# A minibinder against a DUF5615 domain-containing protein

A phenylalanine in a loop marks the binding site on the DUF5615 domain-containing protein from Cyanophyceae. The starting design, a 70-residue minibinder, meets this ring with two helices and pairs a strand with the neighbouring backbone. Every structure and binding effect described here is computed, not measured.

Target: MTDEISVRLRDARPDDKIHLLLWDLPDETEILRIVHYNNAHHVNYRKNLLQRIHPGKSFLTLHHNLDTELNAIKSMCCGVDKQIILLEGFDCLITYLQVTPGSRITLFWKQLEETRKLEKLLWILLPQQLEPKNWPAERIKRIPSG

Starting binder: SEEDEAELEEFLATPAARRALSEEQIERIRAAVRDGITVLVYFLVNGRASLLLRDKDGDEEEIFLYPSRN

Each round makes swaps in the template, the best binder so far.

1. D4Q alters Asp4 in helix 1, which salt-bridges target Lys57 and hydrogen-bonds Ser58; L40K alters Leu40 in strand 1, which rests against target Leu60 and Leu62. Predicted binding is sharply reduced, and no reliable pose emerges. The lost acid or a new charge among leucines could be responsible.

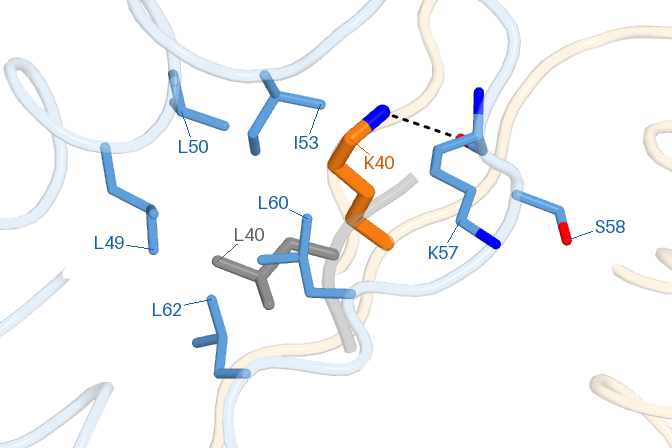
L40K (old side chain gray, new orange) among target residues (blue), including Leu60 and Leu62. Dashes in these pictures mark polar contacts in a single prediction; the discussion ignores those that don't recur across predictions.

2. A16F, V33L and I37H come together. Ala16 in helix 2 touches target Val99, Val33 in helix 3 meets target Ser58 and Phe59, and loop residue Ile37 grazes that serine. The variant is predicted to bind worse. Its placement is uncertain, so crowding by larger side chains remains a guess.

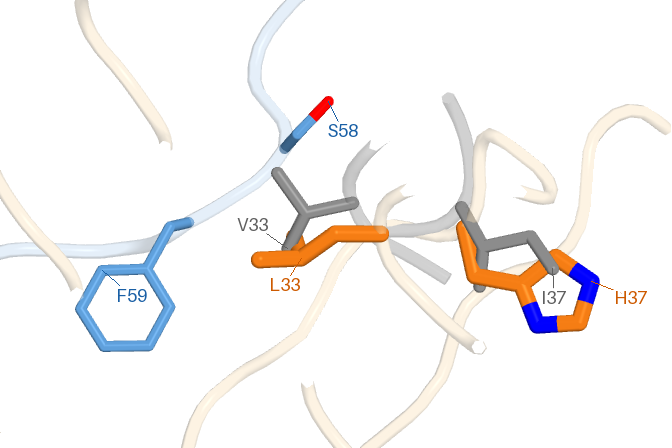
V33L and I37H beside target Ser58 and Phe59.

3. T14I changes a loop threonine lying against target Pro101, and V39I a strand 1 valine whose backbone pairs with target Ser58 and Leu60. The modelled interface improves, and both swaps enter the template. Ile39 keeps the pairing, while Ile14 additionally reaches target Val99 and Thr100. Broader nonpolar contact plausibly helps, though neither swap is tested alone.

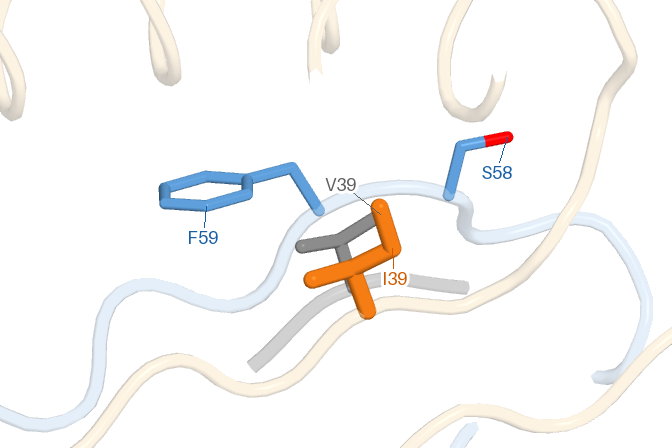
V39I beside target Ser58 and Phe59.

4. D4E and E7V replace the helix 1 acids that salt-bridge target Lys57. Together they are predicted to impair binding, leaving no dependable pose. Valine cannot pair with lysine, and the longer Glu4 may misplace its carboxylate.

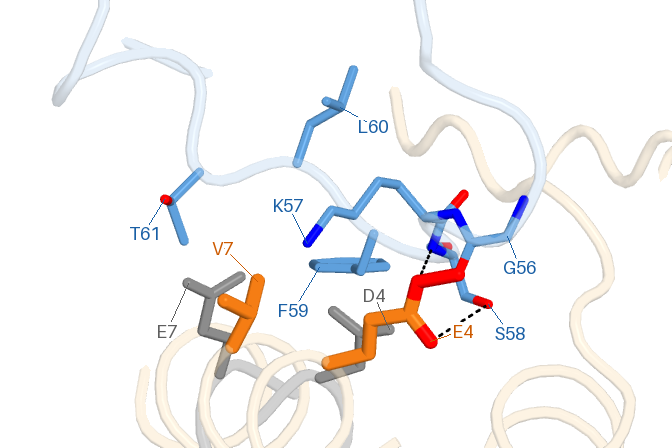
D4E and E7V along target Gly56 to Thr61.

5. V33K and I39V alter residues along target Ser58 to Leu60, while R54Y replaces a strand 2 arginine hydrogen-bonded to the backbone of target Leu50, Ile53 and His54. The modelled interface deteriorates. Lys33 meets target Ser58 and Leu60, Val39 loses the strand pairing, and Tyr54 merely rests on target Leu50. Since valine paired well initially, the other swaps are likelier causes.

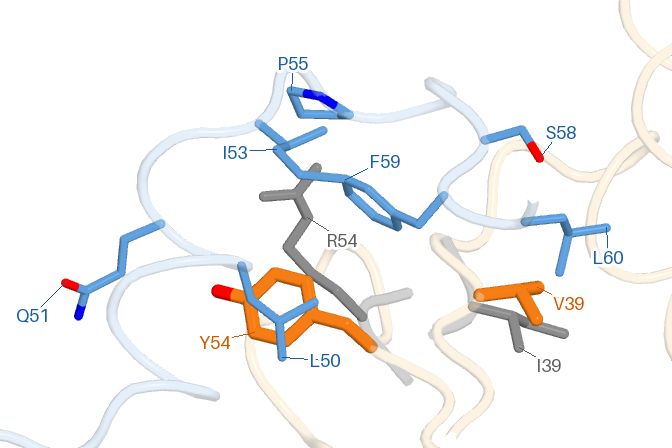
R54Y and I39V with target Leu50, Ile53 and Ser58 to Leu60.

6. D4Y removes an acid engaging target Lys57 and Ser58, and E60W replaces a strand 3 glutamate touching target Leu50. The pair is predicted to be strongly deleterious. Without a trustworthy pose, lost charge pairing and excess bulk are both possible explanations.

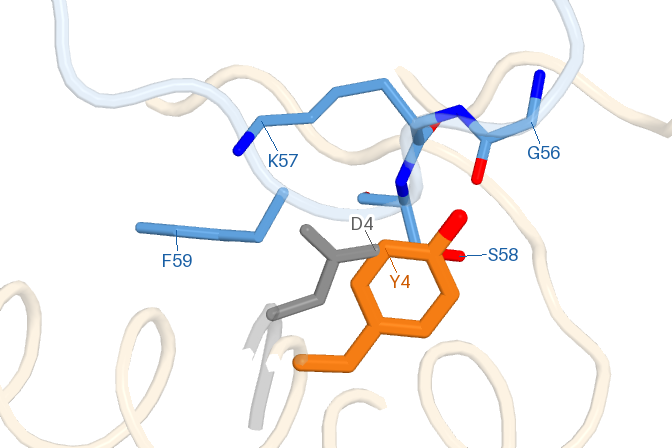
D4Y, overlaid on the template's pose, near target Gly56 to Phe59.

7. E7D shortens the glutamate that salt-bridges target Lys57. Predicted binding is improved, and the swap is kept. Asp7 retains the bridge and also touches target Thr61, suggesting that the shorter acid fits more snugly against this loop.

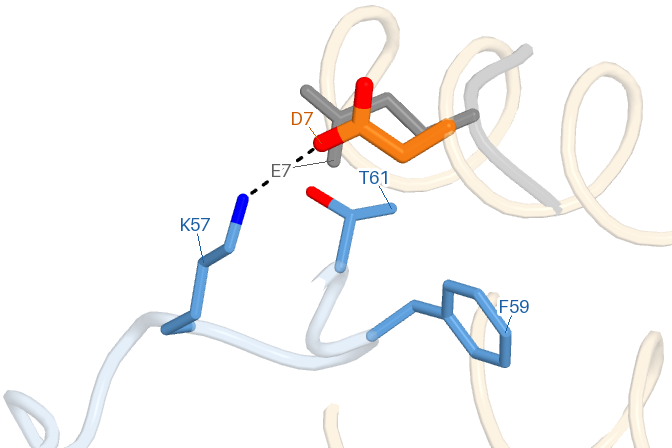
E7D with target Lys57, Phe59 and Thr61.

8. F11Q replaces the helix 1 ring that lies against target Phe59 and Tyr96. The design is predicted to bind far worse and cannot be placed reliably. In this template, at least, glutamine apparently fails to make up for the lost aromatic packing.

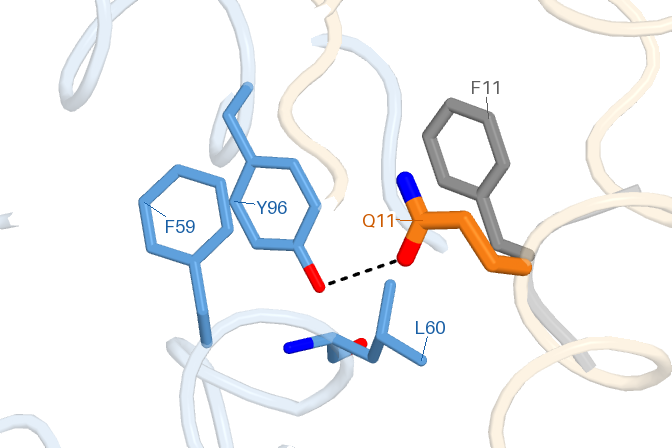
F11Q with target Phe59, Leu60 and Tyr96.

9. This round combines V33A, T38R and E62S. Val33 touches target Ser58 and Phe59, Thr38 in strand 1 hydrogen-bonds the backbone of target Lys57, and Glu62 in strand 3 salt-bridges target Arg46. The modelled interface deteriorates markedly. Ala33 keeps only its backbone bond, Arg38 turns to target Leu50 and Ile53, and Ser62 makes no lasting contact. Strand pairing also frays, so several losses probably add up.

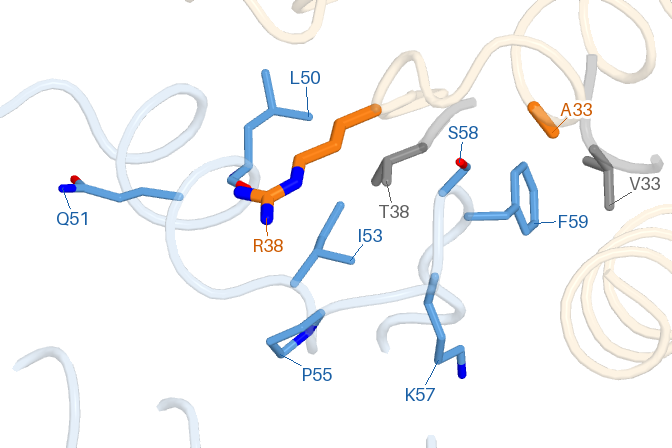
T38R and V33A with target Leu50, Ile53 and Lys57 to Phe59.

10. L40I, L52V and R54A reshape the sheet. Leu40 touches target Leu60 and Leu62, Leu52 meets target Arg46 and Leu50, and Arg54 bonds to the target backbone. Predicted binding is reduced. Ile40 shifts to target Arg46, Leu49 and Leu50, Val52 retains only that arginine, and Ala54 loses the hydrogen bonds. Strand pairing at target Leu60 also goes, suggesting a poorly seated sheet.

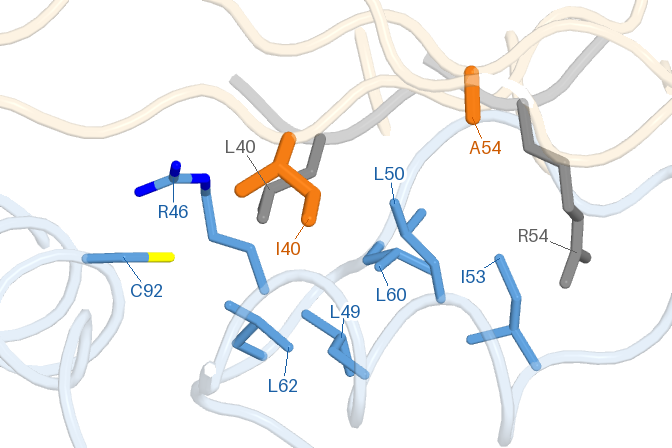
L40I and R54A with target Arg46, Leu49, Leu50, Leu60 and Leu62.

11. F11Y adds a hydroxyl to the ring facing target Phe59 and Tyr96; L44N and I63V change strand residues without persistent target contacts. The combination is predicted to be beneficial and becomes the template. Tyr11 keeps both aromatic partners, Asn44 brushes target Thr95, and Val63 stays clear. Binder Thr38 gains packing while Asp7 loses its salt bridge, so the contacts offer no clear explanation.

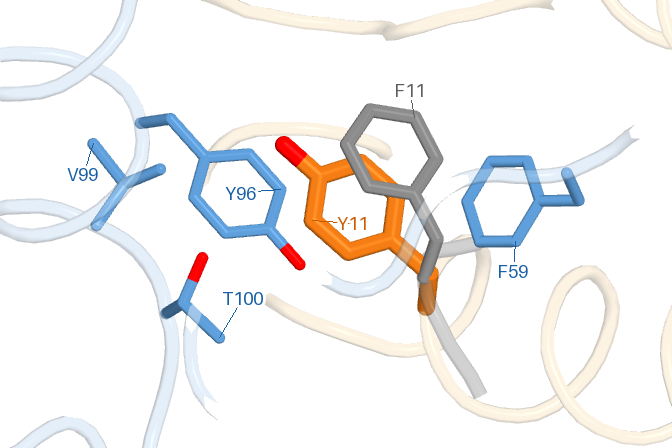
F11Y with target Phe59, Tyr96, Val99 and Thr100.

12. The swaps are D7V, T38Y and L52F. Asp7 touches target Phe59 and Thr61, Thr38 meets target Ile53, Lys57 and Leu60, and Leu52 lies on target Arg46 and Leu50. Predicted binding is greatly reduced, with no credible pose. The new rings may be too large for this face of the sheet.

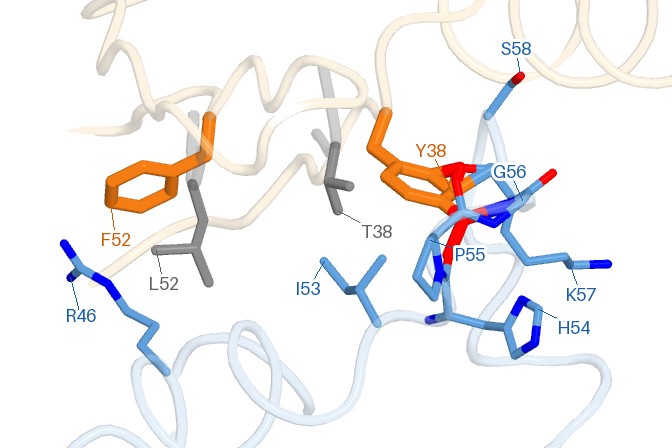
T38Y and L52F with target Arg46 and Ile53 to Ser58.

13. I26R changes a helix 3 isoleucine that has no regular partner on the target. The swap is predicted to be neutral, and the template stands. Arg26 likewise stays off the target, which probably explains the tolerance.

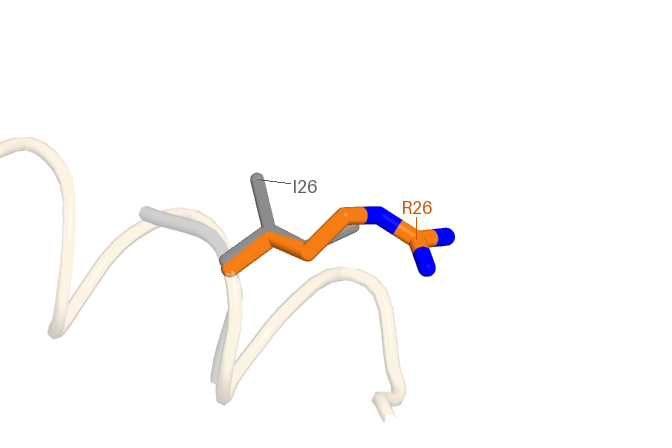
I26R, with no target residue near enough to draw.

14. D7E lengthens the acid beside target Phe59 and Thr61. F43Y modifies a strand 1 residue that touches target Val99 and bonds through its backbone to target Thr95. The variant is predicted to bind much worse. Glu7 regains the bridge to target Lys57 and Tyr43 adds packing on target Thr95 and Tyr96, but binder Ala16 and Thr38 lose packing. Local gains may disturb the wider fit, though the contacts hardly explain so large an effect.

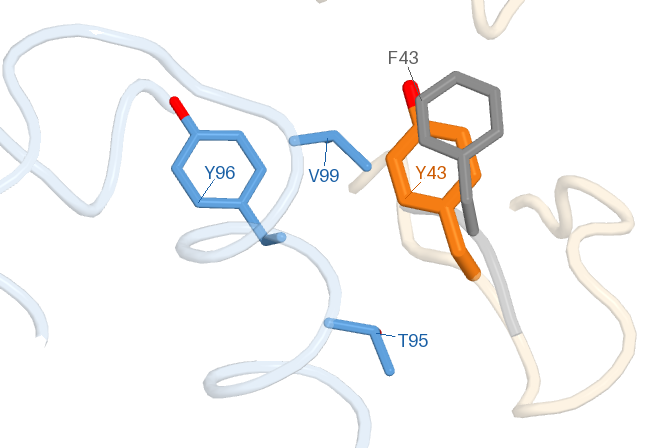
F43Y with target Thr95, Tyr96 and Val99.

15. Y11Q replaces the ring against target Phe59 and Tyr96, I26R revisits the noncontacting helix position, and I39V trims the strand-pairing residue beside target Phe59. The modelled interface improves, and all three are kept. Gln11 retains both aromatic partners and hydrogen-bonds target Thr100, Val39 preserves the pairing, and Arg26 remains clear. The new bond may help, but the contrast with round 8 suggests that glutamine depends on the surrounding sequence.

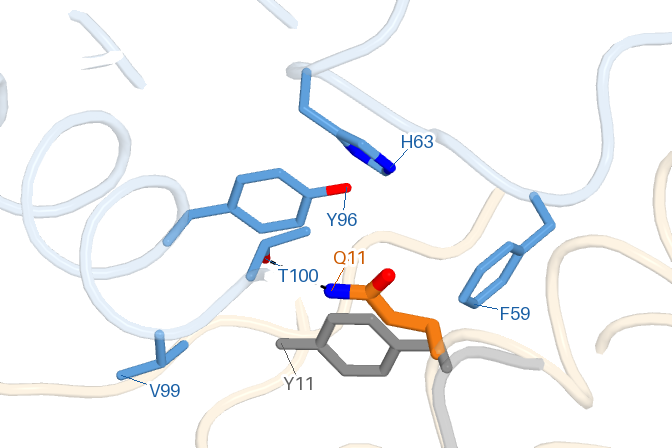
Y11Q with target Phe59, Tyr96 and Thr100.

16. I14A, L40E and L52F alter three aliphatic contacts: Ile14 with target Val99 and Pro101, Leu40 with target Leu60, Leu62 and Tyr96, and Leu52 with target Arg46 and Leu50. They are predicted to impair binding severely, and no convincing pose results. Burying a carboxylate is a plausible cause, inseparable here from the other swaps.

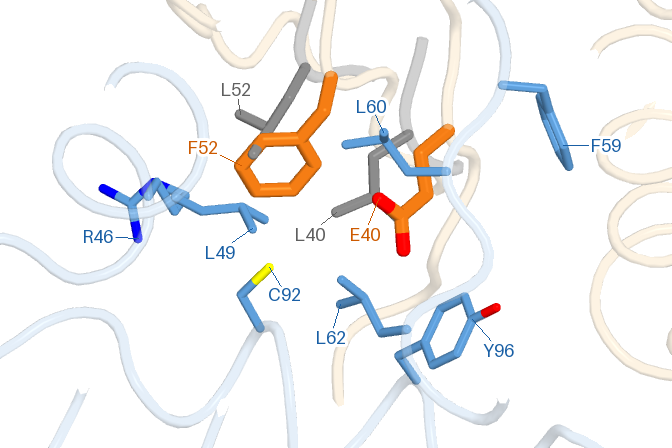
L40E and L52F, overlaid on the template's pose, with target Arg46, Leu60, Leu62 and Tyr96.

The best design comes from round 15 and carries E7D, F11Q, T14I, I26R, L44N and I63V. It is predicted to bind far better than the start, with a confidently modelled interface.

Final binder: SEEDEADLEEQLAIPAARRALSEEQRERIRAAVRDGITVLVYFNVNGRASLLLRDKDGDEEEVFLYPSRN

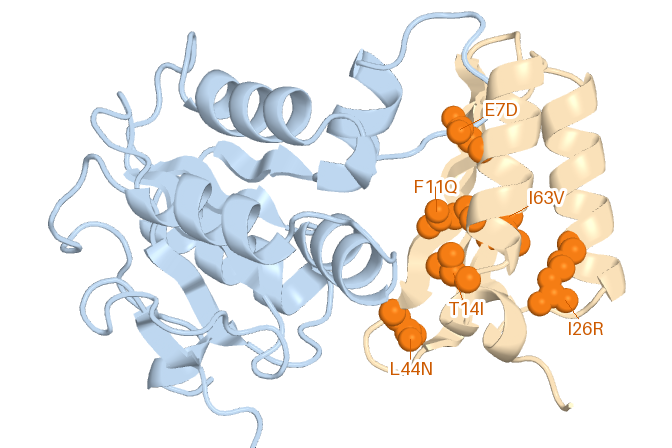
The final complex, with the target pale blue, the binder pale orange and side chains differing from the start as orange spheres.

The predictions favor a binder that pairs its backbone with target Ser58 and Leu60, using valine or isoleucine at position 39, and surrounds target Phe59 with nonpolar side chains such as Leu8, Val33 and Val41. Binder Leu40 suits the neighbouring leucines, and Ile14 suits target Val99 and Pro101. Position 11 accepts an aromatic ring, or glutamine in the final setting. Around this core, the preferred binder residues are short acids at 4 and 7, Thr38 and Arg54 for bonding to the target backbone, and Leu52 and Glu62 against target Arg46.

The predictions disfavor charge at binder position 40, bulky replacements at 38 and 52, and loss of Asp4, Val33 or Arg54, although each of these cautions rests on combined swaps.